# Editing a minibinder against a DUF4926 domain-containing protein

The target is a DUF4926 domain-containing protein from Myxococcota.

Target sequence: MTQSRFPIGVWGVVERQEPGASAIERIRIDTTNPAGFVIITKEPKGTFDVWVETEEEVLEFLGTLDVRWEP

Starting minibinder sequence: EIFFRQYAALLLRMLNRGGSSAKRIRFRNLDDPDYQSLTVMAFRDEDDPNLYILRIYDEKRGRVDEFEFDANDPDILERIAEVVSRFIENQ

Structure prediction before any mutation:
Amino acid sequence: MTQSRFPIGVWGVVERQEPGASAIERIRIDTTNPAGFVIITKEPKGTFDVWVETEEEVLEFLGTLDVRWEP
Amino acid sequence: EIFFRQYAALLLRMLNRGGSSAKRIRFRNLDDPDYQSLTVMAFRDEDDPNLYILRIYDEKRGRVDEFEFDANDPDILERIAEVVSRFIENQ
């Protein structure tokens, strides 16, 4: 599947991630106003969000993970 | 500590791709009643293209600090993760 994008407001299950990375279990991506994206992660230590400015930054982050989205 | 390696790697890859001269992320722990809100900016030095600068703002405590890294350091991700983690945990 060649998705150049990712779903907004949808939770995904993280099935794989790079060694040495956080143990991210679930991930969700939302847009922010006026611009930007927030990446919400659920991890054993808690729930975090990380704001990034561009879609490319989200794609770079997602490229470190293997996510199965649950529509 | 390990949590921030992914975000440090993200910052470096975006800088290396040659977008803007600076990249910014904001990190928040949503479950922490003391709520840490950090803004991390990464940029290349004006005079040395192999020198990365991270400026870390602790917005809640009004603190700021800068750290320099060698872009060619094979352990750069570990060094950045260590610095960011220490900044957050020990302050």

Nothing here is measured in a laboratory: every structure and every verdict on an edit is a computational prediction.

## Round 1: K23R

K23R ranks about level with the starting design, which remains the incumbent, the best design so far. Lys23, in the binder's first strand, forms a salt bridge with target Glu57, and arginine makes the same bridge. Both side chains are long and positively charged, so either seems able to serve this acidic partner.

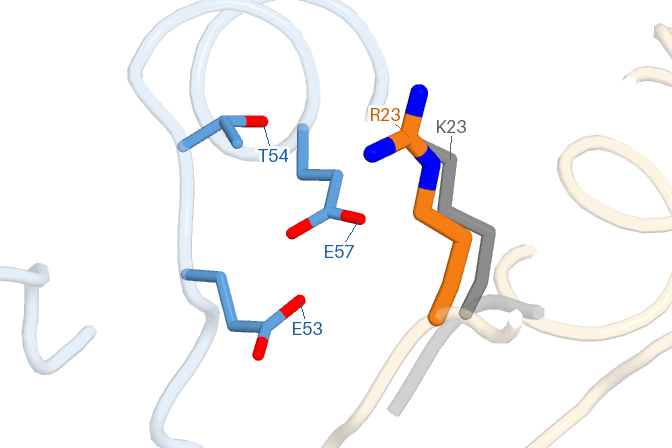
K23R near target Glu53, Thr54 and Glu57, with the old side chain in gray, the new one in orange and the target's residues in blue. In every panel, a dashed line is a polar contact in that particular model; the text goes by what most predictions agree on, which may be fewer bonds.

## Round 2: Y7I

Y7I is predicted to be neutral and is not kept. Tyr7, in the binder's first helix, lies against target Val50 and Phe61, whereas the shorter isoleucine reaches only Val50. Other contacts appear: binder Ile2 meets target Gly20, binder Arg24 meets target Trp51, and binder Gln6 hydrogen-bonds to the backbone of target Phe61. These may offset the loss of the aromatic ring.

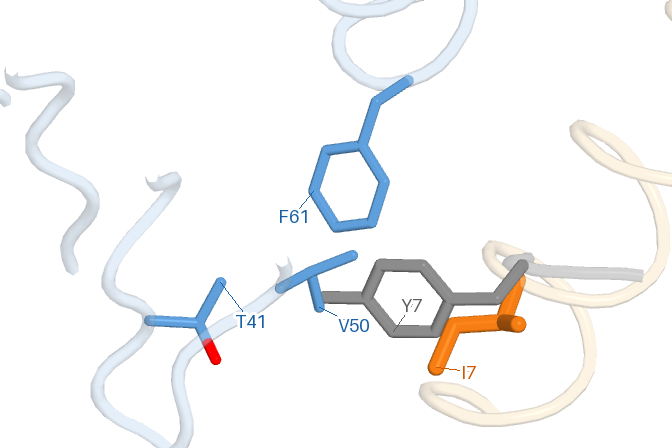
Y7I with target Thr41, Val50 and Phe61.

## Round 3: Q6R

With Q6R, predicted binding is stronger, and the variant becomes the incumbent. Gln6, in the binder's first helix, touches target Ala21 and Ile24 and hydrogen-bonds to the backbone of target Ser22. Arginine keeps the Ile24 contact and the backbone bond, gives up Ala21, and adds a hydrogen bond to target Gln17 and packing against target Phe61. Binder Arg24 also gains a salt bridge to target Glu53.

Arginine probably suits this mixed site because its long stem can rest on hydrophobic residues while its tip donates several hydrogen bonds.

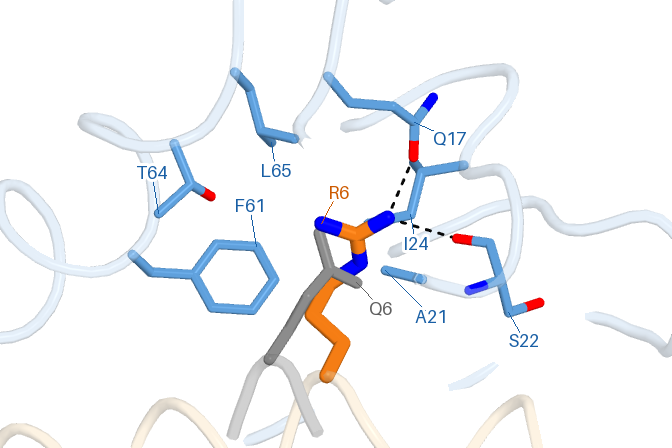
Q6R among target Gln17, Ala21, Ser22, Ile24, Phe61, Thr64 and Leu65.

## Round 4: F3W

F3W leaves computed binding essentially unchanged, so the binder keeps Phe3. In the incumbent, this N-terminal loop residue rests against target Lys45 and Phe48. Tryptophan holds on to Phe48, loses Lys45 and hydrogen-bonds to target Glu43, something its ring NH makes possible. Further along, binder Leu10 and Arg13 engage target Glu60, and binder Arg17 forms a salt bridge with target Glu56. A longer list of contacts does not guarantee a higher rank.

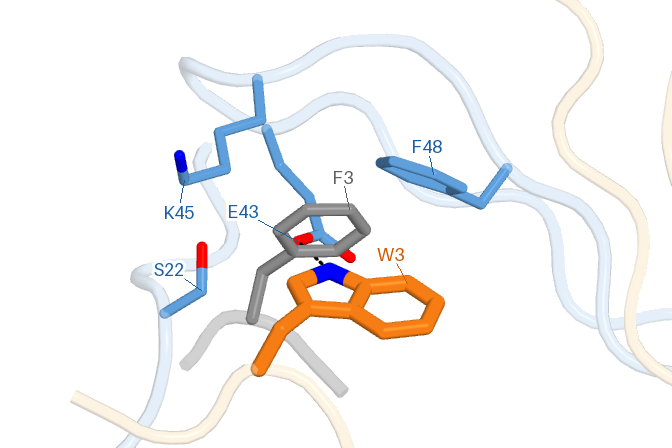
F3W with target Ser22, Glu43, Lys45 and Phe48.

## Round 5: R6M

R6M ranks lower than the incumbent and is discarded. The variant cannot be placed on the target with confidence, so there are no methionine contacts to interpret. Methionine could imitate the stem of binder Arg6 against target Ile24 and Phe61, but it cannot supply the side-chain hydrogen bonds to target Gln17 and the Ser22 backbone. Since glutamine also hydrogen-bonds here, this position appears to need a polar tip.

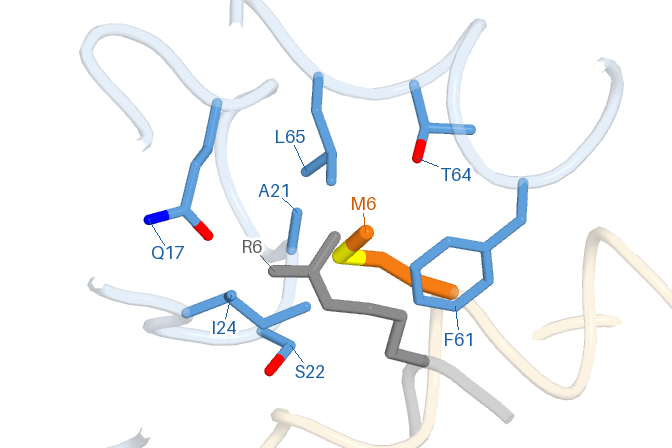
R6M with target Gln17, Ala21, Ser22, Ile24, Phe61, Thr64 and Leu65.

## Round 6: F3L/Y7V/M14L

Computed binding goes down with F3L/Y7V/M14L, and all three edits are dropped. In the incumbent, binder Phe3 contacts target Lys45 and Phe48. Binder Tyr7 lies against target Val50 and Phe61 and, in this background, hydrogen-bonds to target Glu43. Binder Met14, in the first helix, touches target Glu57.

No reliable binding arrangement emerges for the variant. Shrinking two aromatic residues at once could leave hydrophobic surface poorly covered, but this round cannot assign the loss to any one edit.

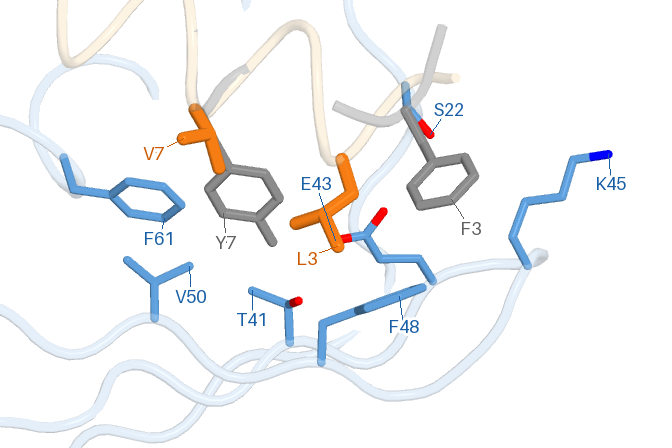
F3L and Y7V, with the variant laid onto the earlier design's pose, near target Ser22, Thr41, Glu43, Lys45, Phe48, Val50 and Phe61.

## Round 7: M14L

On its own, M14L ranks no differently from the incumbent, and Met14 stays. Leucine, a hydrophobic residue of similar size, touches target Glu57 as methionine does. Binder Leu10 and Arg13 pick up target Glu60 and binder Arg17 pairs with target Glu56, while the bridge from binder Arg24 to target Glu53 disappears. The neutral result suggests that the loss in round 6 comes from F3L, Y7V or the combination of edits.

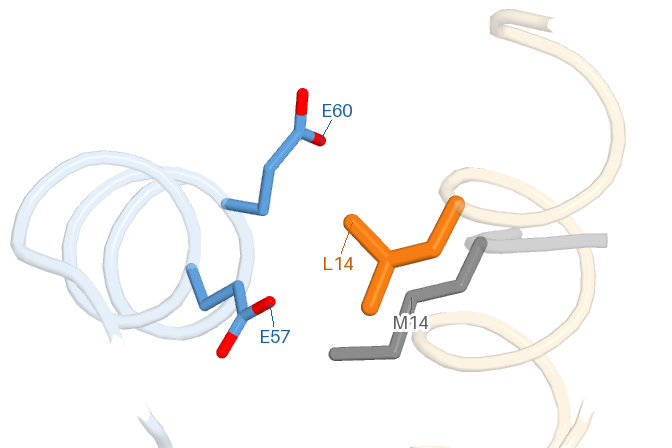
M14L beside target Glu57 and Glu60.

## Round 8: Y7I

Made now on the design carrying Q6R, Y7I is predicted to be deleterious and is rejected. The variant's position on the target is uncertain. Isoleucine lacks both the ring that binder Tyr7 lays against target Val50 and Phe61 and the hydroxyl it offers to target Glu43.

The same edit is neutral in round 2, where tyrosine has no bond to Glu43 and binder Gln6 finds a new partner. Tyrosine may therefore matter more with arginine beside it. An edit tolerated in one background needs testing again in another.

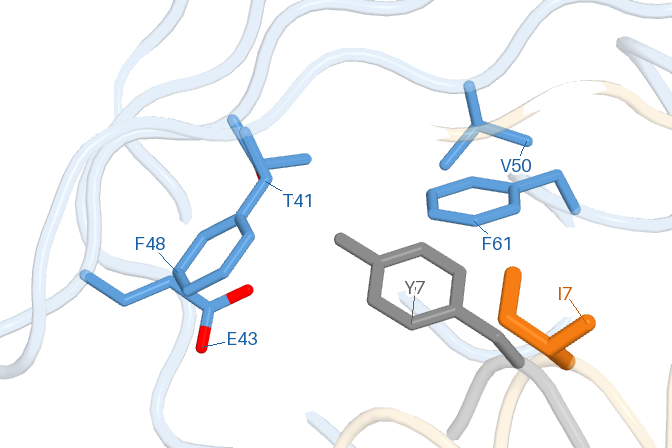
Y7I with target Thr41, Glu43, Phe48, Val50 and Phe61.

## Round 9: D31I

Predicted binding is weaker with D31I, so the incumbent stands. Asp31 sits in the loop after the binder's first strand, where it touches target Gly46 and hydrogen-bonds to the backbone of target Thr47. The isoleucine variant yields no trustworthy model of the complex. A branched hydrocarbon side chain cannot hydrogen-bond and may fit this loop poorly, which would explain a preference for a small polar residue.

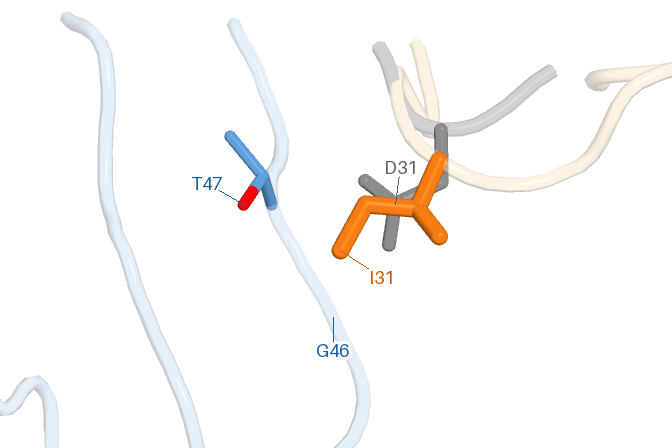
D31I next to target Gly46 and Thr47.

## Round 10: R26K

R26K ranks higher and is carried forward with Q6R. Position 26 belongs to the binder's first strand, which pairs with a strand of the target. Arginine and lysine both lie against target Trp51 and make a main-chain hydrogen bond with it, and either offers a long, positively charged side chain that suits an aromatic face.

Binder Leu10 and Arg13 gain contacts with target Glu60, including a salt bridge from Arg13. Similar gains accompany the neutral edits of rounds 4 and 7, however, so the contacts do not readily explain the improvement.

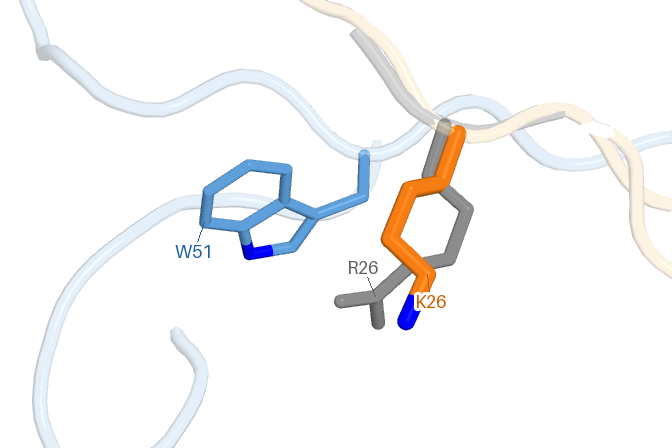
R26K beside target Trp51.

## Round 11: E1Q

E1Q makes no appreciable difference to the ranking and is left behind. Glu1, at the binder's N-terminus, only grazes target Ala21, and glutamine has no persistent partner, although binder Ile2 now touches target Ser22. Removing a side-chain charge so peripheral to the interface seems to matter little.

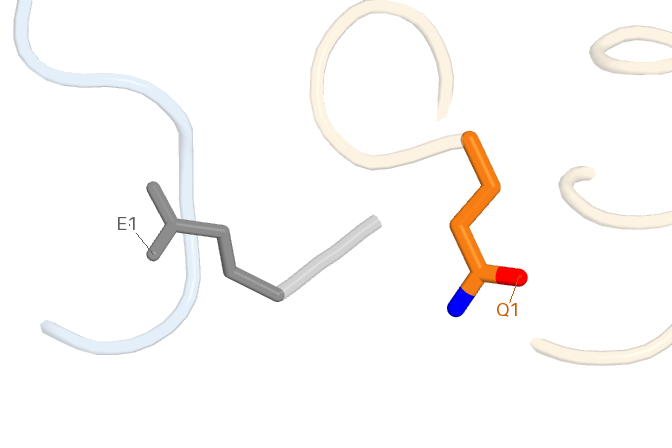
E1Q, with the old binder laid onto the new pose and no target residue close enough to be drawn.

## Round 12: L10F/A42V/D58N

Computed binding goes up with L10F/A42V/D58N, and all three edits join the incumbent. Leu10, in the binder's first helix, contacts target Glu57, Glu60 and Phe61. Phenylalanine keeps these and also reaches target Val52, plausibly filling the space between the target's strand and helix more fully. Binder Tyr7 regains its hydrogen bond to target Glu43, while binder Met14 loses a contact with target Glu56.

Positions 42 and 58, in the binder's second and third strands, make no lasting target contact before or after. L10F has the most visible explanation, but the other edits could act through the binder's fold, and none is tested alone.

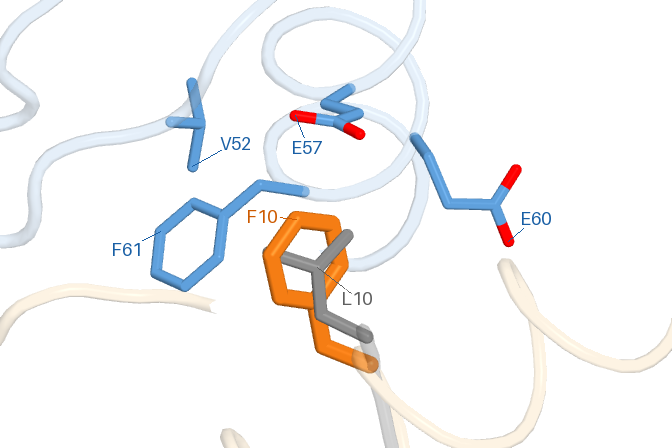
L10F with target Val52, Glu57, Glu60 and Phe61.

## Round 13: F27Y

F27Y ranks worse, and the binder retains Phe27. From the binder's first strand, phenylalanine covers target Phe48 and Val50. Tyrosine keeps Phe48 but leaves Val50, instead touching target Lys45 and hydrogen-bonding to its backbone.

The surroundings shift too. Binder Phe4 meets target Phe48 and binder Tyr7 gains contacts with target Thr41 and Glu43, but binder Phe3 loses target Glu43 and binder Arg6 loses target Ala21 and its bond to Ser22. The hydroxyl seems to find a polar partner at the expense of hydrophobic packing.

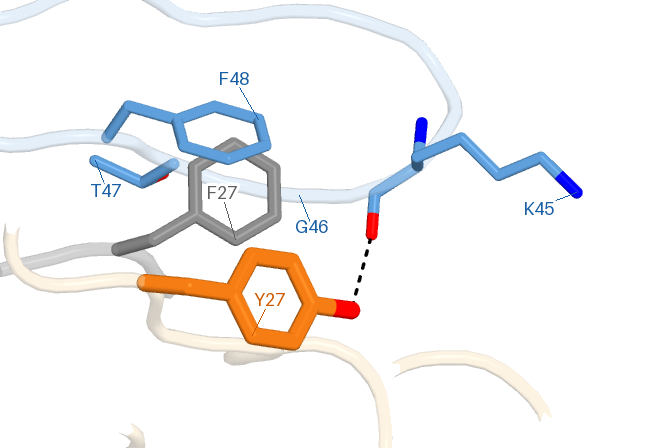
F27Y, with the old binder laid onto the new pose, near target Lys45, Gly46, Thr47 and Phe48.

## Round 14: R13Y

R13Y weakens predicted binding and is not adopted. Arg13, in the binder's first helix, forms a salt bridge with target Glu60. Tyrosine still rests against that glutamate but has no positive charge to pair with it. This acidic side of the target's helix appears to reward charge complementarity more than aromatic bulk.

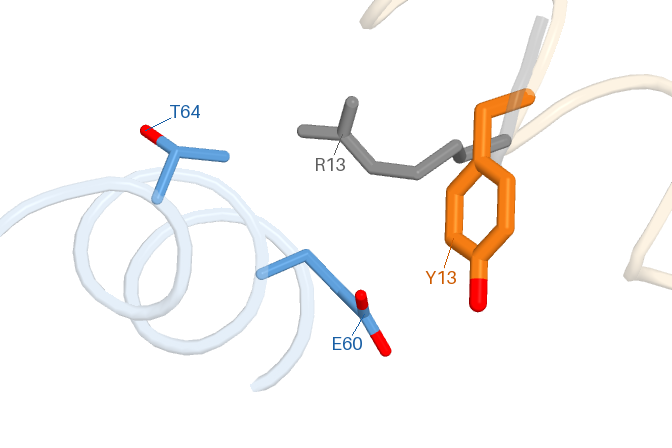
R13Y with target Glu60 and Thr64.

## Round 15: F27V

The F27V variant ranks below the incumbent and is set aside. Valine keeps the contact with target Val50 but no longer reaches target Phe48, and a new salt bridge from binder Arg6 to target Glu43 does not make up the difference. Tyrosine at this position loses Val50 and valine loses Phe48, which suggests that phenylalanine's advantage lies in spanning both.

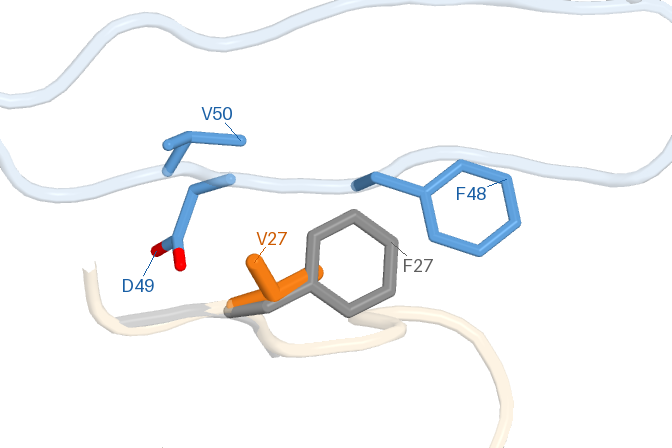
F27V with target Phe48, Asp49 and Val50.

## Round 16: V40F

V40F is predicted to be beneficial and becomes the incumbent. Neither valine nor phenylalanine at this position in the binder's second strand makes sustained contact with the target. Elsewhere, binder Phe3 gains a main-chain hydrogen bond with target Ser22 and releases target Glu43 and Phe48, while binder Phe4 takes over the Phe48 contact. Binder Lys23 loses its bridge to target Glu57.

The larger ring may alter the binder's internal packing and so reposition its N-terminus, but the contacts alone do not establish why the rank improves.

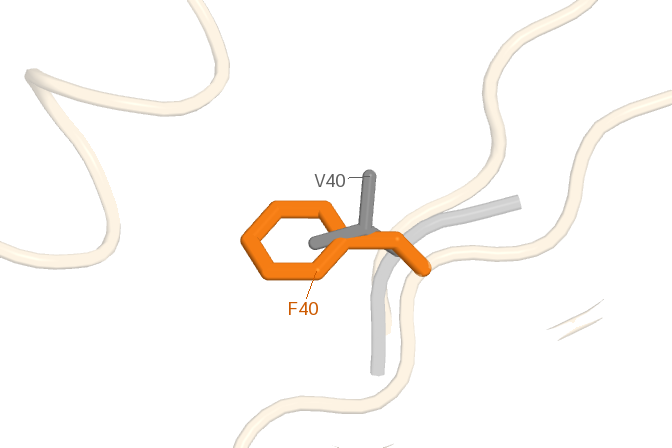
V40F, with no target residue close enough to be drawn.

## The final design: Q6R/L10F/R26K/V40F/A42V/D58N

The best design overall carries Q6R/L10F/R26K/V40F/A42V/D58N. It ranks far better than the starting design, and its interface is predicted with confidence.

Final sequence: EIFFRRYAAFLLRMLNRGGSSAKRIKFRNLDDPDYQSLTFMVFRDEDDPNLYILRIYNEKRGRVDEFEFDANDPDILERIAEVVSRFIENQ

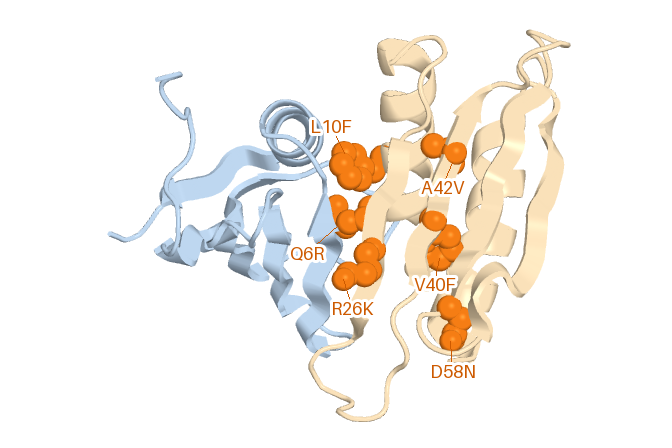
The whole final complex, with the target in pale blue, the binder in pale orange and the side chains that differ from the start as orange spheres.

## What this target wants from a binder

The predictions favor a binder that pairs a strand with the target and lays a helix alongside. Binder Lys26, Arg28 and Leu30 make main-chain hydrogen bonds with target Trp51, Asp49 and Thr47, respectively. Lysine is preferred to arginine at position 26, and the loop that follows does better with Asp31, bonded to the target's backbone, than with isoleucine.

The target's hydrophobic patch of Phe48, Val50, Val52 and Phe61 is covered largely by aromatic residues in the best model. Binder Phe27 spans Phe48 and Val50, and both tyrosine and valine rank lower there. Binder Tyr7 covers Val50 and Phe61 while bonding to target Glu43, and shrinking it is disfavored once Arg6 is present. Binder Phe10 reaches Val52 and Phe61, though its support comes only from a combined edit.

Around that patch, the predictions favor long, positively charged side chains. Binder Arg6 bonds to target Gln17 and Ser22, binder Arg13 and Arg17 pair with target Glu60, binder Arg24 with target Glu53, and binder Arg28 with target Asp49. Methionine at position 6 and tyrosine at position 13 are best avoided.

Binder positions 1, 3, 14 and 23 tolerate the conservative single edits tried, while phenylalanine is favored at position 40 despite having no steady partner on the target.